Sequence edits in a minibinder against Immunity protein 22

The target is Immunity protein 22 of a polymorphic toxin system from Actinomycetes.

Target sequence: MGASGWEYVTPFEGTVEESLKALHAQVFEEEYGDDDTYGSLAELWEDDEFMGEEGTHTILDIGRVVHSTAAPSDHDAQDHGTLRPLAPDRVRHHFGTEHPTPDQFHETVTRAHASLADGHGPGGTLLDECRMRWTGLYVVLHTGAEPSHLGIFGFSGD

Starting binder sequence: MSEEEERIKRLRKAILRDVPPFVRRAIRYTLARKLGFLIPDRELRKLLKEYLFEKLREGELEEEDELVYYYMEFARNMPRLKEAFQ

Backbone model:
Amino acid sequence: MGASGWEYVTPFEGTVEESLKALHAQVFEEEYGDDDTYGSLAELWEDDEFMGEEGTHTILDIGRVVHSTAAPSDHDAQDHGTLRPLAPDRVRHHFGTEHPTPDQFHETVTRAHASLADGHGPGGTLLDECRMRWTGLYVVLHTGAEPSHLGIFGFSGD
Amino acid sequence: MSEEEERIKRLRKAILRDVPPFVRRAIRYTLARKLGFLIPDRELRKLLKEYLFEKLREGELEEEDELVYYYMEFARNMPRLKEAFQ
Repeated sequence: MGASGWEYVTPFEGTVEESLKALHAQVFEEEYGDDDTYGSLAELWEDDEFMGEEGTHTILDIGRVVHSTAAPSDHDAQDHGTLRPLAPDRVRHHFGTEHPTPDQFHETVTRAHASLADGHGPGGTLLDECRMRWTGLYVVLHTGAEPSHLGIFGFSGD
Repeated sequence: MSEEEERIKRLRKAILRDVPPFVRRAIRYTLARKLGFLIPDRELRKLLKEYLFEKLREGELEEEDELVYYYMEFARNMPRLKEAFQ
């Protein structure tokens, strides 16, 4: 559970889909670009043995955006590998606003990690909102009045 | 592809697979005690991969079951790597 979790703050690229694509390219280069075992993300994703049941322990395990706040189900194969918005009332719950800044996201993730250091903490942190492996959630982050970044967090298969 | 080439490819994939999370956590906290700061997990993974690929290129890493030895050797040698990390 916690060890396979990840978090990112990435620039908003017009849509969530474009932003995810840009983040994929960045993370693929960072994790696999210093070696020629995989020449592209597509080649990595086609390697079923490498991806396995644990995945990459990165956002590369998430391939599709779903524009619904409905919770994913582990009984539905189509819900694996999906990124969903955190519901607005949950954003307000964790950040005190529906338009958090990148700094607020970083601070909230830091508090969540501090709770994990206490032996999993009392629960109810931002990161606990993602309840299914092979999924993630996003929050649109604002600088002033404008969307500027996405806060993204989720879990691999472990 | 030769058997040697297939072995090298398997070793490259083994290096690219994440170190088990509890091992990484142990390494990070051991280094925090020695260095006085907690190295970000992403940077630890990068440094560890660079180290293991070097061991593969030097011909010292020959089998997948040697990875645990090199994880622990990396942790023991991290004080020397601190300056390279800077």

All structures and changes in binding described here are computed predictions, not measurements.

The first mutant carries Y29T in helix 2 of the starting binder, which has no reliable pose from which to read contacts. Predicted binding is greatly improved. T29 rests against target H113, L116 and A117, suggesting that a small side chain fits where tyrosine is too bulky. This mutant becomes the parent sequence, on which further edits are made.

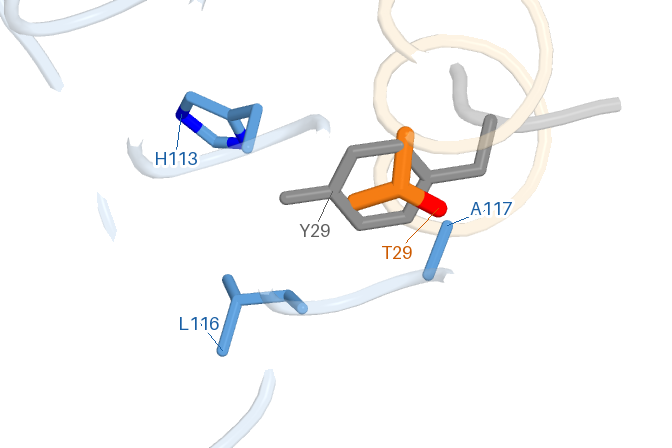
Y29T near target H113, L116 and A117, with the old binder laid onto the new pose (old side chain gray, new orange, target residues blue). The close-ups each come from a single predicted structure, whose polar contacts are dashed; the discussion ignores those that don't recur across predictions.

R25N replaces a helix 2 arginine that hydrogen-bonds to the backbone of target G2 and lies against A3. Taken on its own, the edit is predicted to disfavor binding. N25 only grazes target A3 and H113, and probably lacks the reach to keep the hydrogen bond. The parent sequence stands.

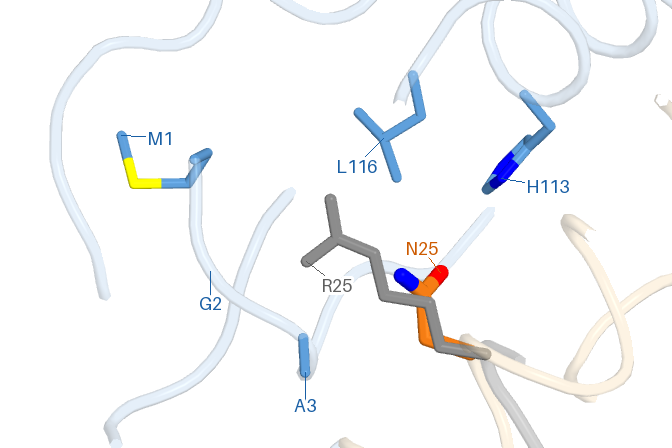
R25N with target G2, A3 and H113.

R42D alters a helix 3 arginine that contacts target Y8, hydrogen-bonds to Q26 and forms a salt bridge with E30. Set against the parent sequence, the mutant is far inferior in predicted binding and is dropped. D42 loses these interactions and puts a negative charge near target E30, which likely repels it.

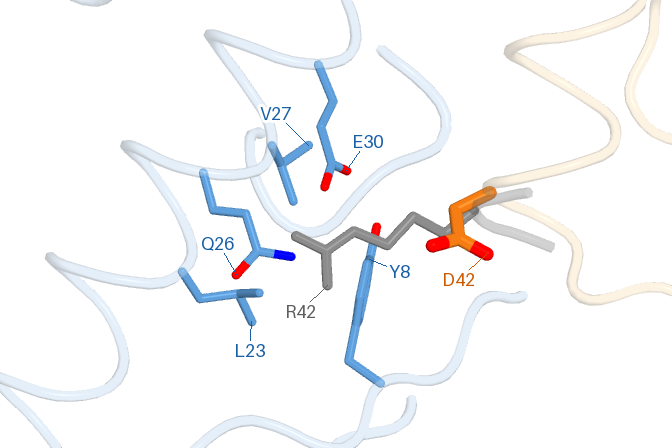
R42D with target Y8, Q26 and E30.

R33Y changes a helix 2 arginine that lies against target A114, A117 and D118, forming a salt bridge with the last. Modelled binding is much weaker than that of the parent sequence, which is retained. No reliable pose emerges, so loss of the charge pair and a poorly fitting ring are only possible explanations.

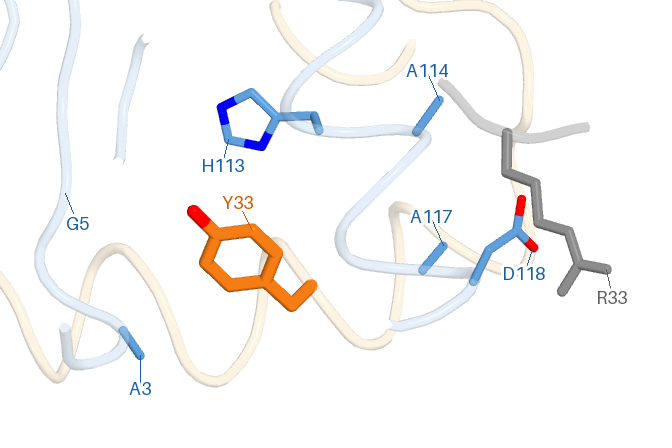
R33Y laid onto the earlier pose, with target A114, A117 and D118.

The next mutant combines R12E, L38N, R45G and K49M. In the parent sequence, R12, R45 and K49 form salt bridges with target D35, E31 and D34, respectively, while loop residue L38 sits against target V109, T110 and H113. Once these edits are introduced, the predicted interaction weakens sharply, and none is kept. The binder cannot be placed reliably. Removing positive charges that face an acidic surface is a plausible cause, although no edit is isolated.

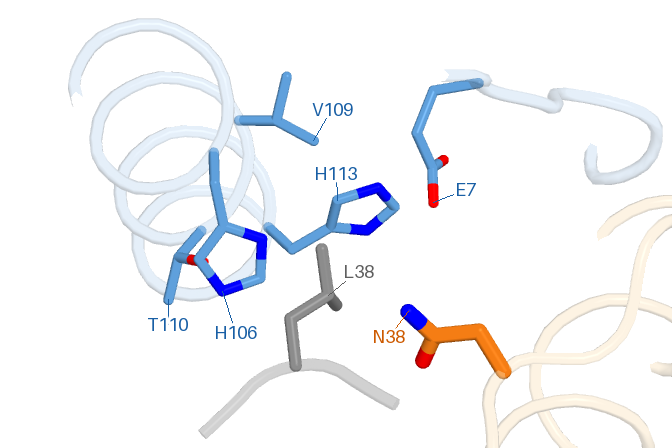
L38N laid onto the earlier pose, with target V109, T110 and H113.

R33E reverses the charge of the binder arginine paired with target D118. Predicted binding strength shrinks greatly, and the edit is discarded. E33 makes no lasting contact, binder R28 loses its salt bridge to target E7, and binder T29 leaves target H113 and L116. Together with R33Y, this suggests that a positive charge here helps seat helix 2.

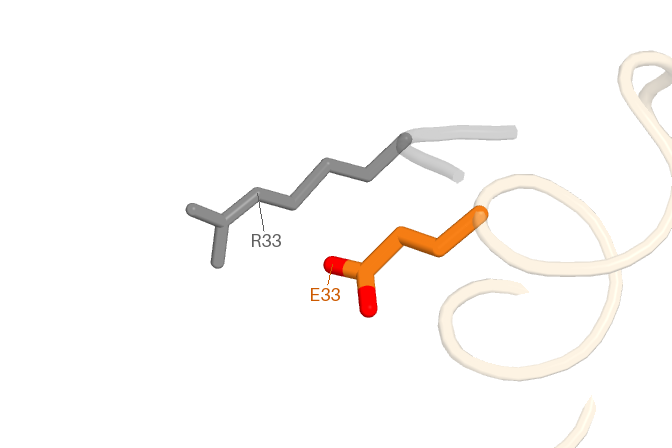
R33E, with the old binder laid onto the new pose and no target residue close enough to draw.

V19I, R25N, F37Y and E63D are made together. Binder loop residue V19 touches target E54, R25 engages target G2 and A3, and loop residues F37 and E63 have no stable target contact. Predicted binding is improved, and all four edits enter the parent sequence. I19 just brushes target H57, N25 just brushes target A3, and Y37 and D63 remain unengaged. These contacts do not explain the gain, which presumably depends on the other edits, since R25N alone is unfavorable.

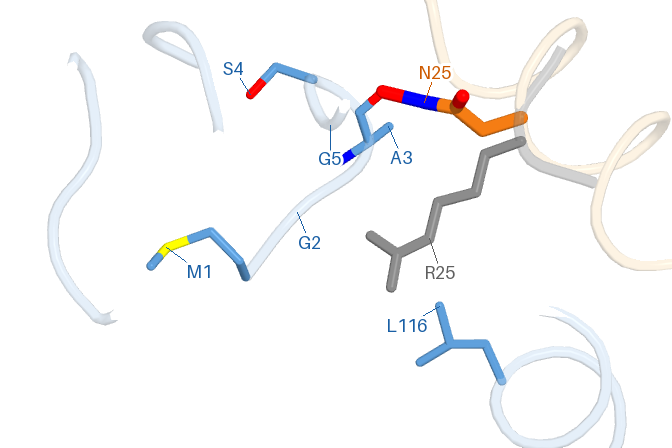
R25N with target G2, A3 and S4.

Another mutant carries L16I, T29Y, D41H and R45K. L16, in helix 1, nestles against target Y32, T37 and F50; T29 touches target L116; and D41 grazes target E7 and H57. R45, in helix 3, pairs with target E31 and hydrogen-bonds to the T56 backbone. Taken together, the edits are predicted to disfavor binding strongly and are not retained. No dependable pose remains. Restoring the starting tyrosine may contribute, but its effect cannot be separated here.

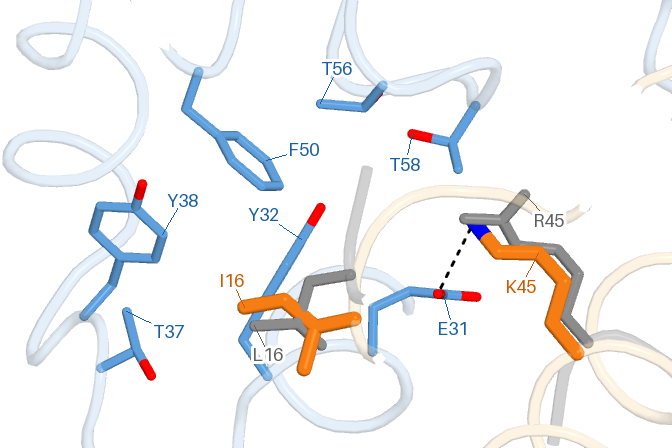
L16I and R45K with target E31, Y32, T37, F50 and T56.

S2E, L16A, R42D and R45K are combined next. Binder S2 has no stable contact, L16 meets the target's Y32 and F50, and R42 and R45 pair with target E30 and E31. Against the parent sequence, predicted binding is far inferior, and the mutant is set aside. Its pose is unresolved. R42D is already damaging alone, and trimming L16 may also sacrifice hydrophobic packing.

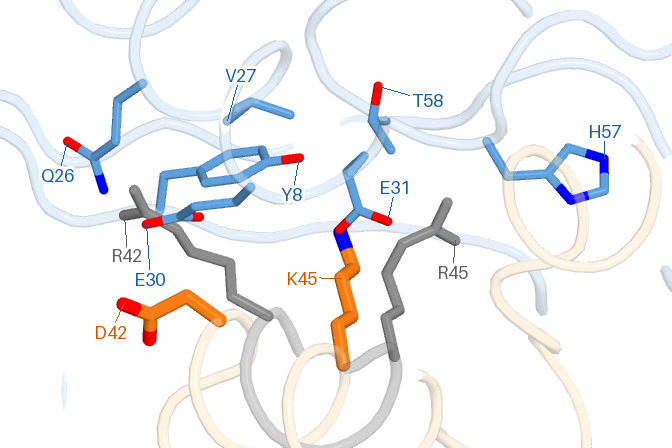
R45K and R42D with target Y8, Q26, E30 and E31.

N25V replaces a binder asparagine in marginal contact with target A3. Computed binding is much weaker than that of the parent sequence, which stays in place. V25 has no lasting contact and the binder shifts, separating its R28 from target E7 and its A32 from target H113 and A114. Valine may sit poorly in this helix, but the lost A3 contact hardly explains so large a change.

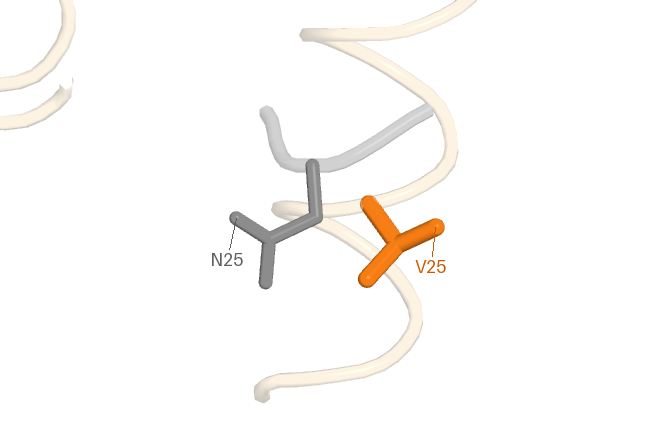
N25V, with the old binder laid onto the new pose and no target residue near enough to show.

L38A shortens the binder loop residue that covers target V109, T110 and H113. Once it is introduced, the predicted interaction weakens, so leucine is kept. A38 still meets T110 and H113 but no longer reaches V109, and binder R17 and R45 lose hydrogen bonds to the target backbone at F50 and T56. Alanine probably leaves this patch underfilled.

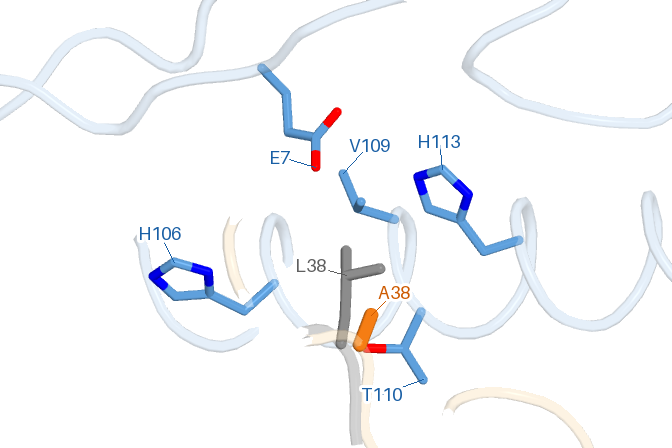
L38A with target V109, T110 and H113.

T29Y and A32S alter helix 2, where T29 touches target L116 and A32 fits against target H113 and A114. Predicted binding strength falls steeply, and neither edit is carried forward. Y29 hydrogen-bonds to target H113 and contacts A117, but S32 holds no stable contact and binder L38 loses target V109. Added bulk, added polarity or both may keep the helices from packing closely.

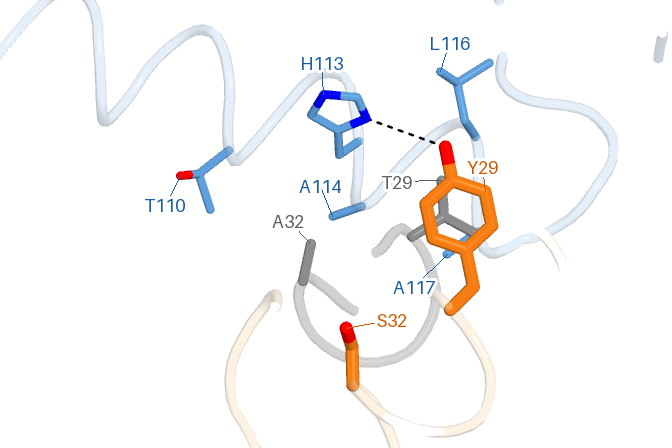
T29Y and A32S with target H113, A114, L116 and A117.

L38F puts an aromatic ring in place of the leucine facing target V109, T110 and H113. Predicted binding is worsened, leaving the parent sequence unchanged. F38 keeps those partners and adds target E7 and H106, so more contact need not mean a better design. With alanine also unfavorable, the site seems to prefer the size and shape of leucine.

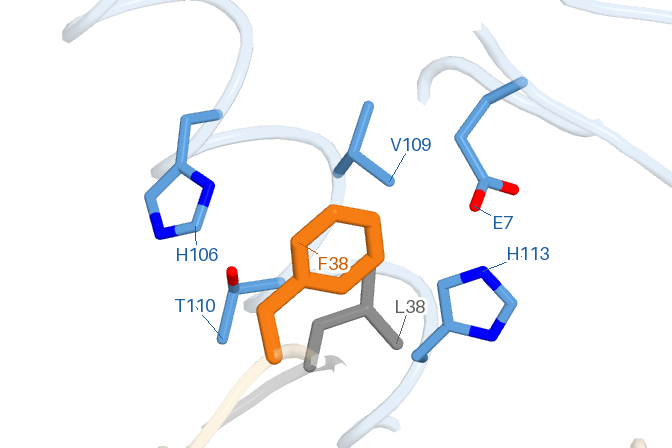
L38F with target E7, H106, V109, T110 and H113.

R17Q, P21G, L38I and R45Y come as a set. R17, in helix 1, hydrogen-bonds to the target backbone at E49 and F50, and loop residue P21 touches target A3 and H57. L38 covers the patch around target V109, and R45 pairs with target E31. Jointly, the edits are predicted to disfavor binding heavily and are dropped. No trustworthy pose results, perhaps because several anchors change while glycine loosens the loop.

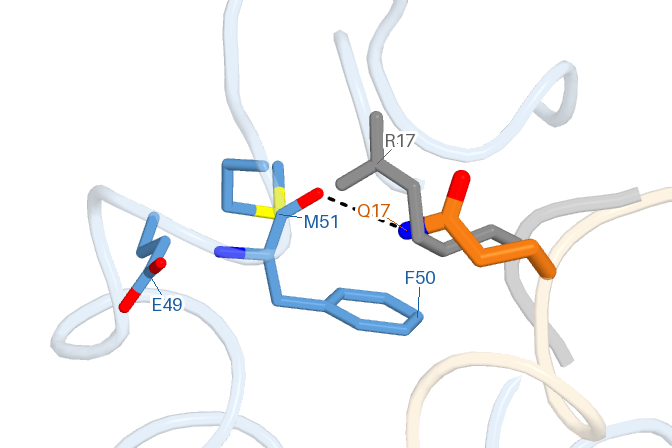
R17Q with target E49, F50 and M51.

N25I and R42N replace the asparagine that grazes target A3 and the arginine that engages target Y8, Q26 and E30. Predicted binding is about the same as for the parent sequence, which is retained. I25 lies against target A3 and S4, and N42 hydrogen-bonds to target E30. Neutral asparagine presumably avoids the repulsion that aspartate meets, though the two edits may offset each other. Isoleucine is branched like valine, so branching alone is unlikely to explain N25V.

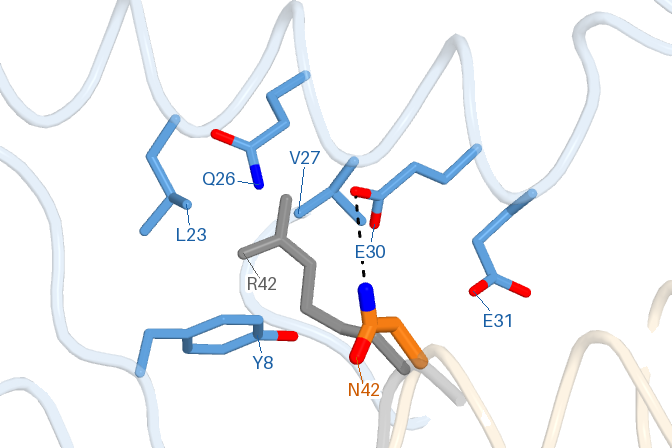
R42N with target Y8, Q26 and E30.

R24A truncates a helix 2 arginine that only skims target H57. Modelled binding is far weaker than that of the parent sequence, and arginine stays. A24 has no persistent contact. The contacts do not account for the loss, although longer-range attraction to the acidic target could matter.

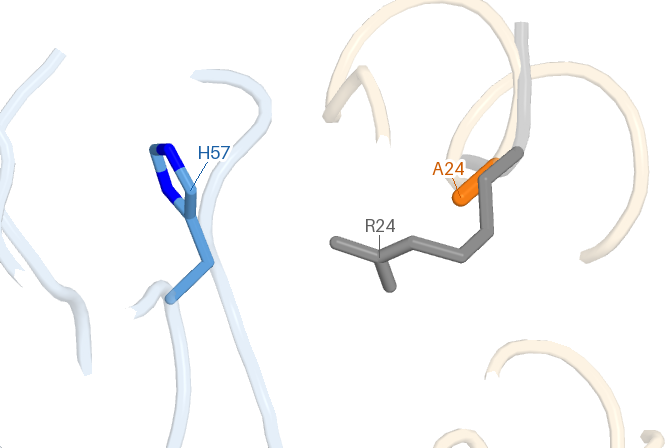
R24A with target H57.

N25D and Y71R change the asparagine at the edge of target A3 and a helix 4 tyrosine without stable target contact. Once both are introduced, the predicted interaction strengthens, and this mutant becomes the parent sequence. D25 settles against target A3 and S4, binder I19 gains packing with target H57, and R71 remains unengaged. Closer local fit or an indirect effect of R71 could be responsible; neither edit is tested alone.

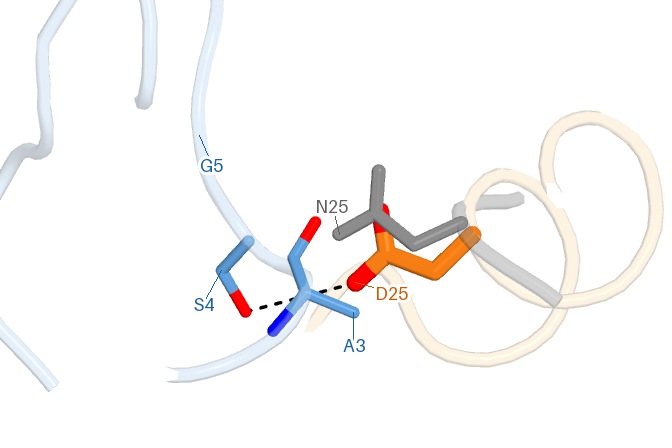
N25D with target A3, S4 and G5.

I19Y, L38H, D41R and R42M are introduced together. I19 contacts target E54 and H57; L38 covers target V109, T110 and H113; D41 grazes target E7 and H57; and R42 engages target Y8, Q26 and E30. Predicted binding strength shrinks greatly, and the edits are discarded. The binder moves, leaving Y19, H38 and R41 without stable contacts and M42 only brushing target E31. Losing hydrophobic packing and a salt bridge at once may dislodge it.

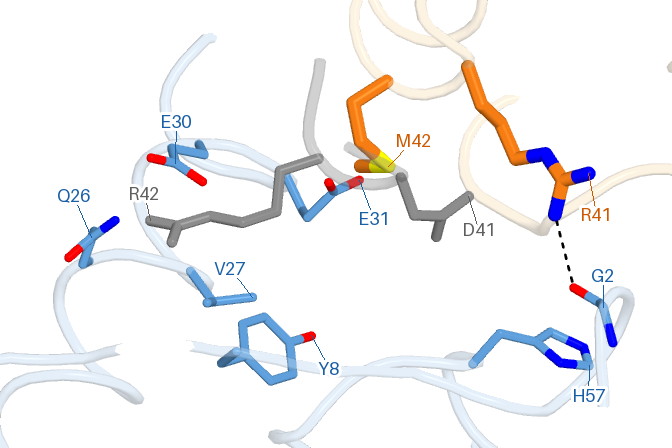
R42M and D41R with target Y8, Q26, E30, E31 and H57.

The best design overall carries V19I, R25D, Y29T, F37Y, E63D and Y71R relative to the start. It has a confidently modelled interface and is predicted to bind far better.

Final binder sequence: MSEEEERIKRLRKAILRDIPPFVRDAIRTTLARKLGYLIPDRELRKLLKEYLFEKLREGELEDEDELVYYRMEFARNMPRLKEAFQ

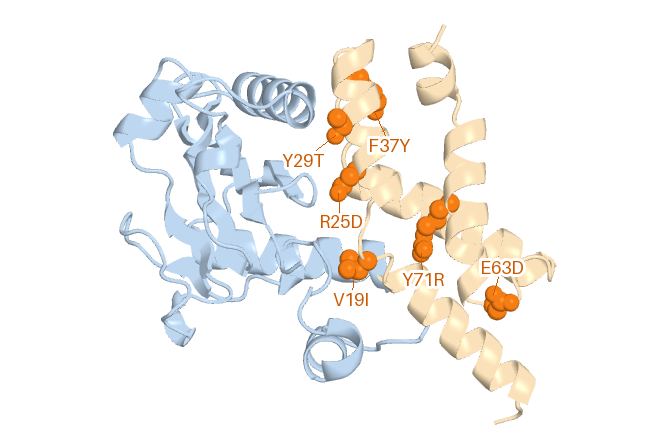
The final complex, with the target pale blue, the binder pale orange and side chains that differ from the start as orange spheres.

The predictions favor a binder that meets this target's acidic residues with long, positive side chains: K13 with target D47, R17 with E54, R28 with E7, R42 with E30, R45 with E31 and K49 with D34. They also favor keeping binder R24 and R33, although neither is among the final design's main contacts. Nonpolar packing comes from L16 on target Y32 and F50, I19 and P21 around target H57, A32 on target H113 and A114, and L38 on target V109, T110 and H113. Many of these positions are never edited alone, so their roles rest largely on the modelled structure.

Along the target helix bearing H113, the predictions prefer a small residue such as threonine at binder position 29 and a medium aliphatic one, leucine, at 38. Position 25 seems to depend on context, with aspartate accommodated beside target A3 and S4. The changes they disfavor are tyrosine at 29, valine at 25, alanine or phenylalanine at 38, a negative charge at 33 or 42, and the removal of several interface anchors at once.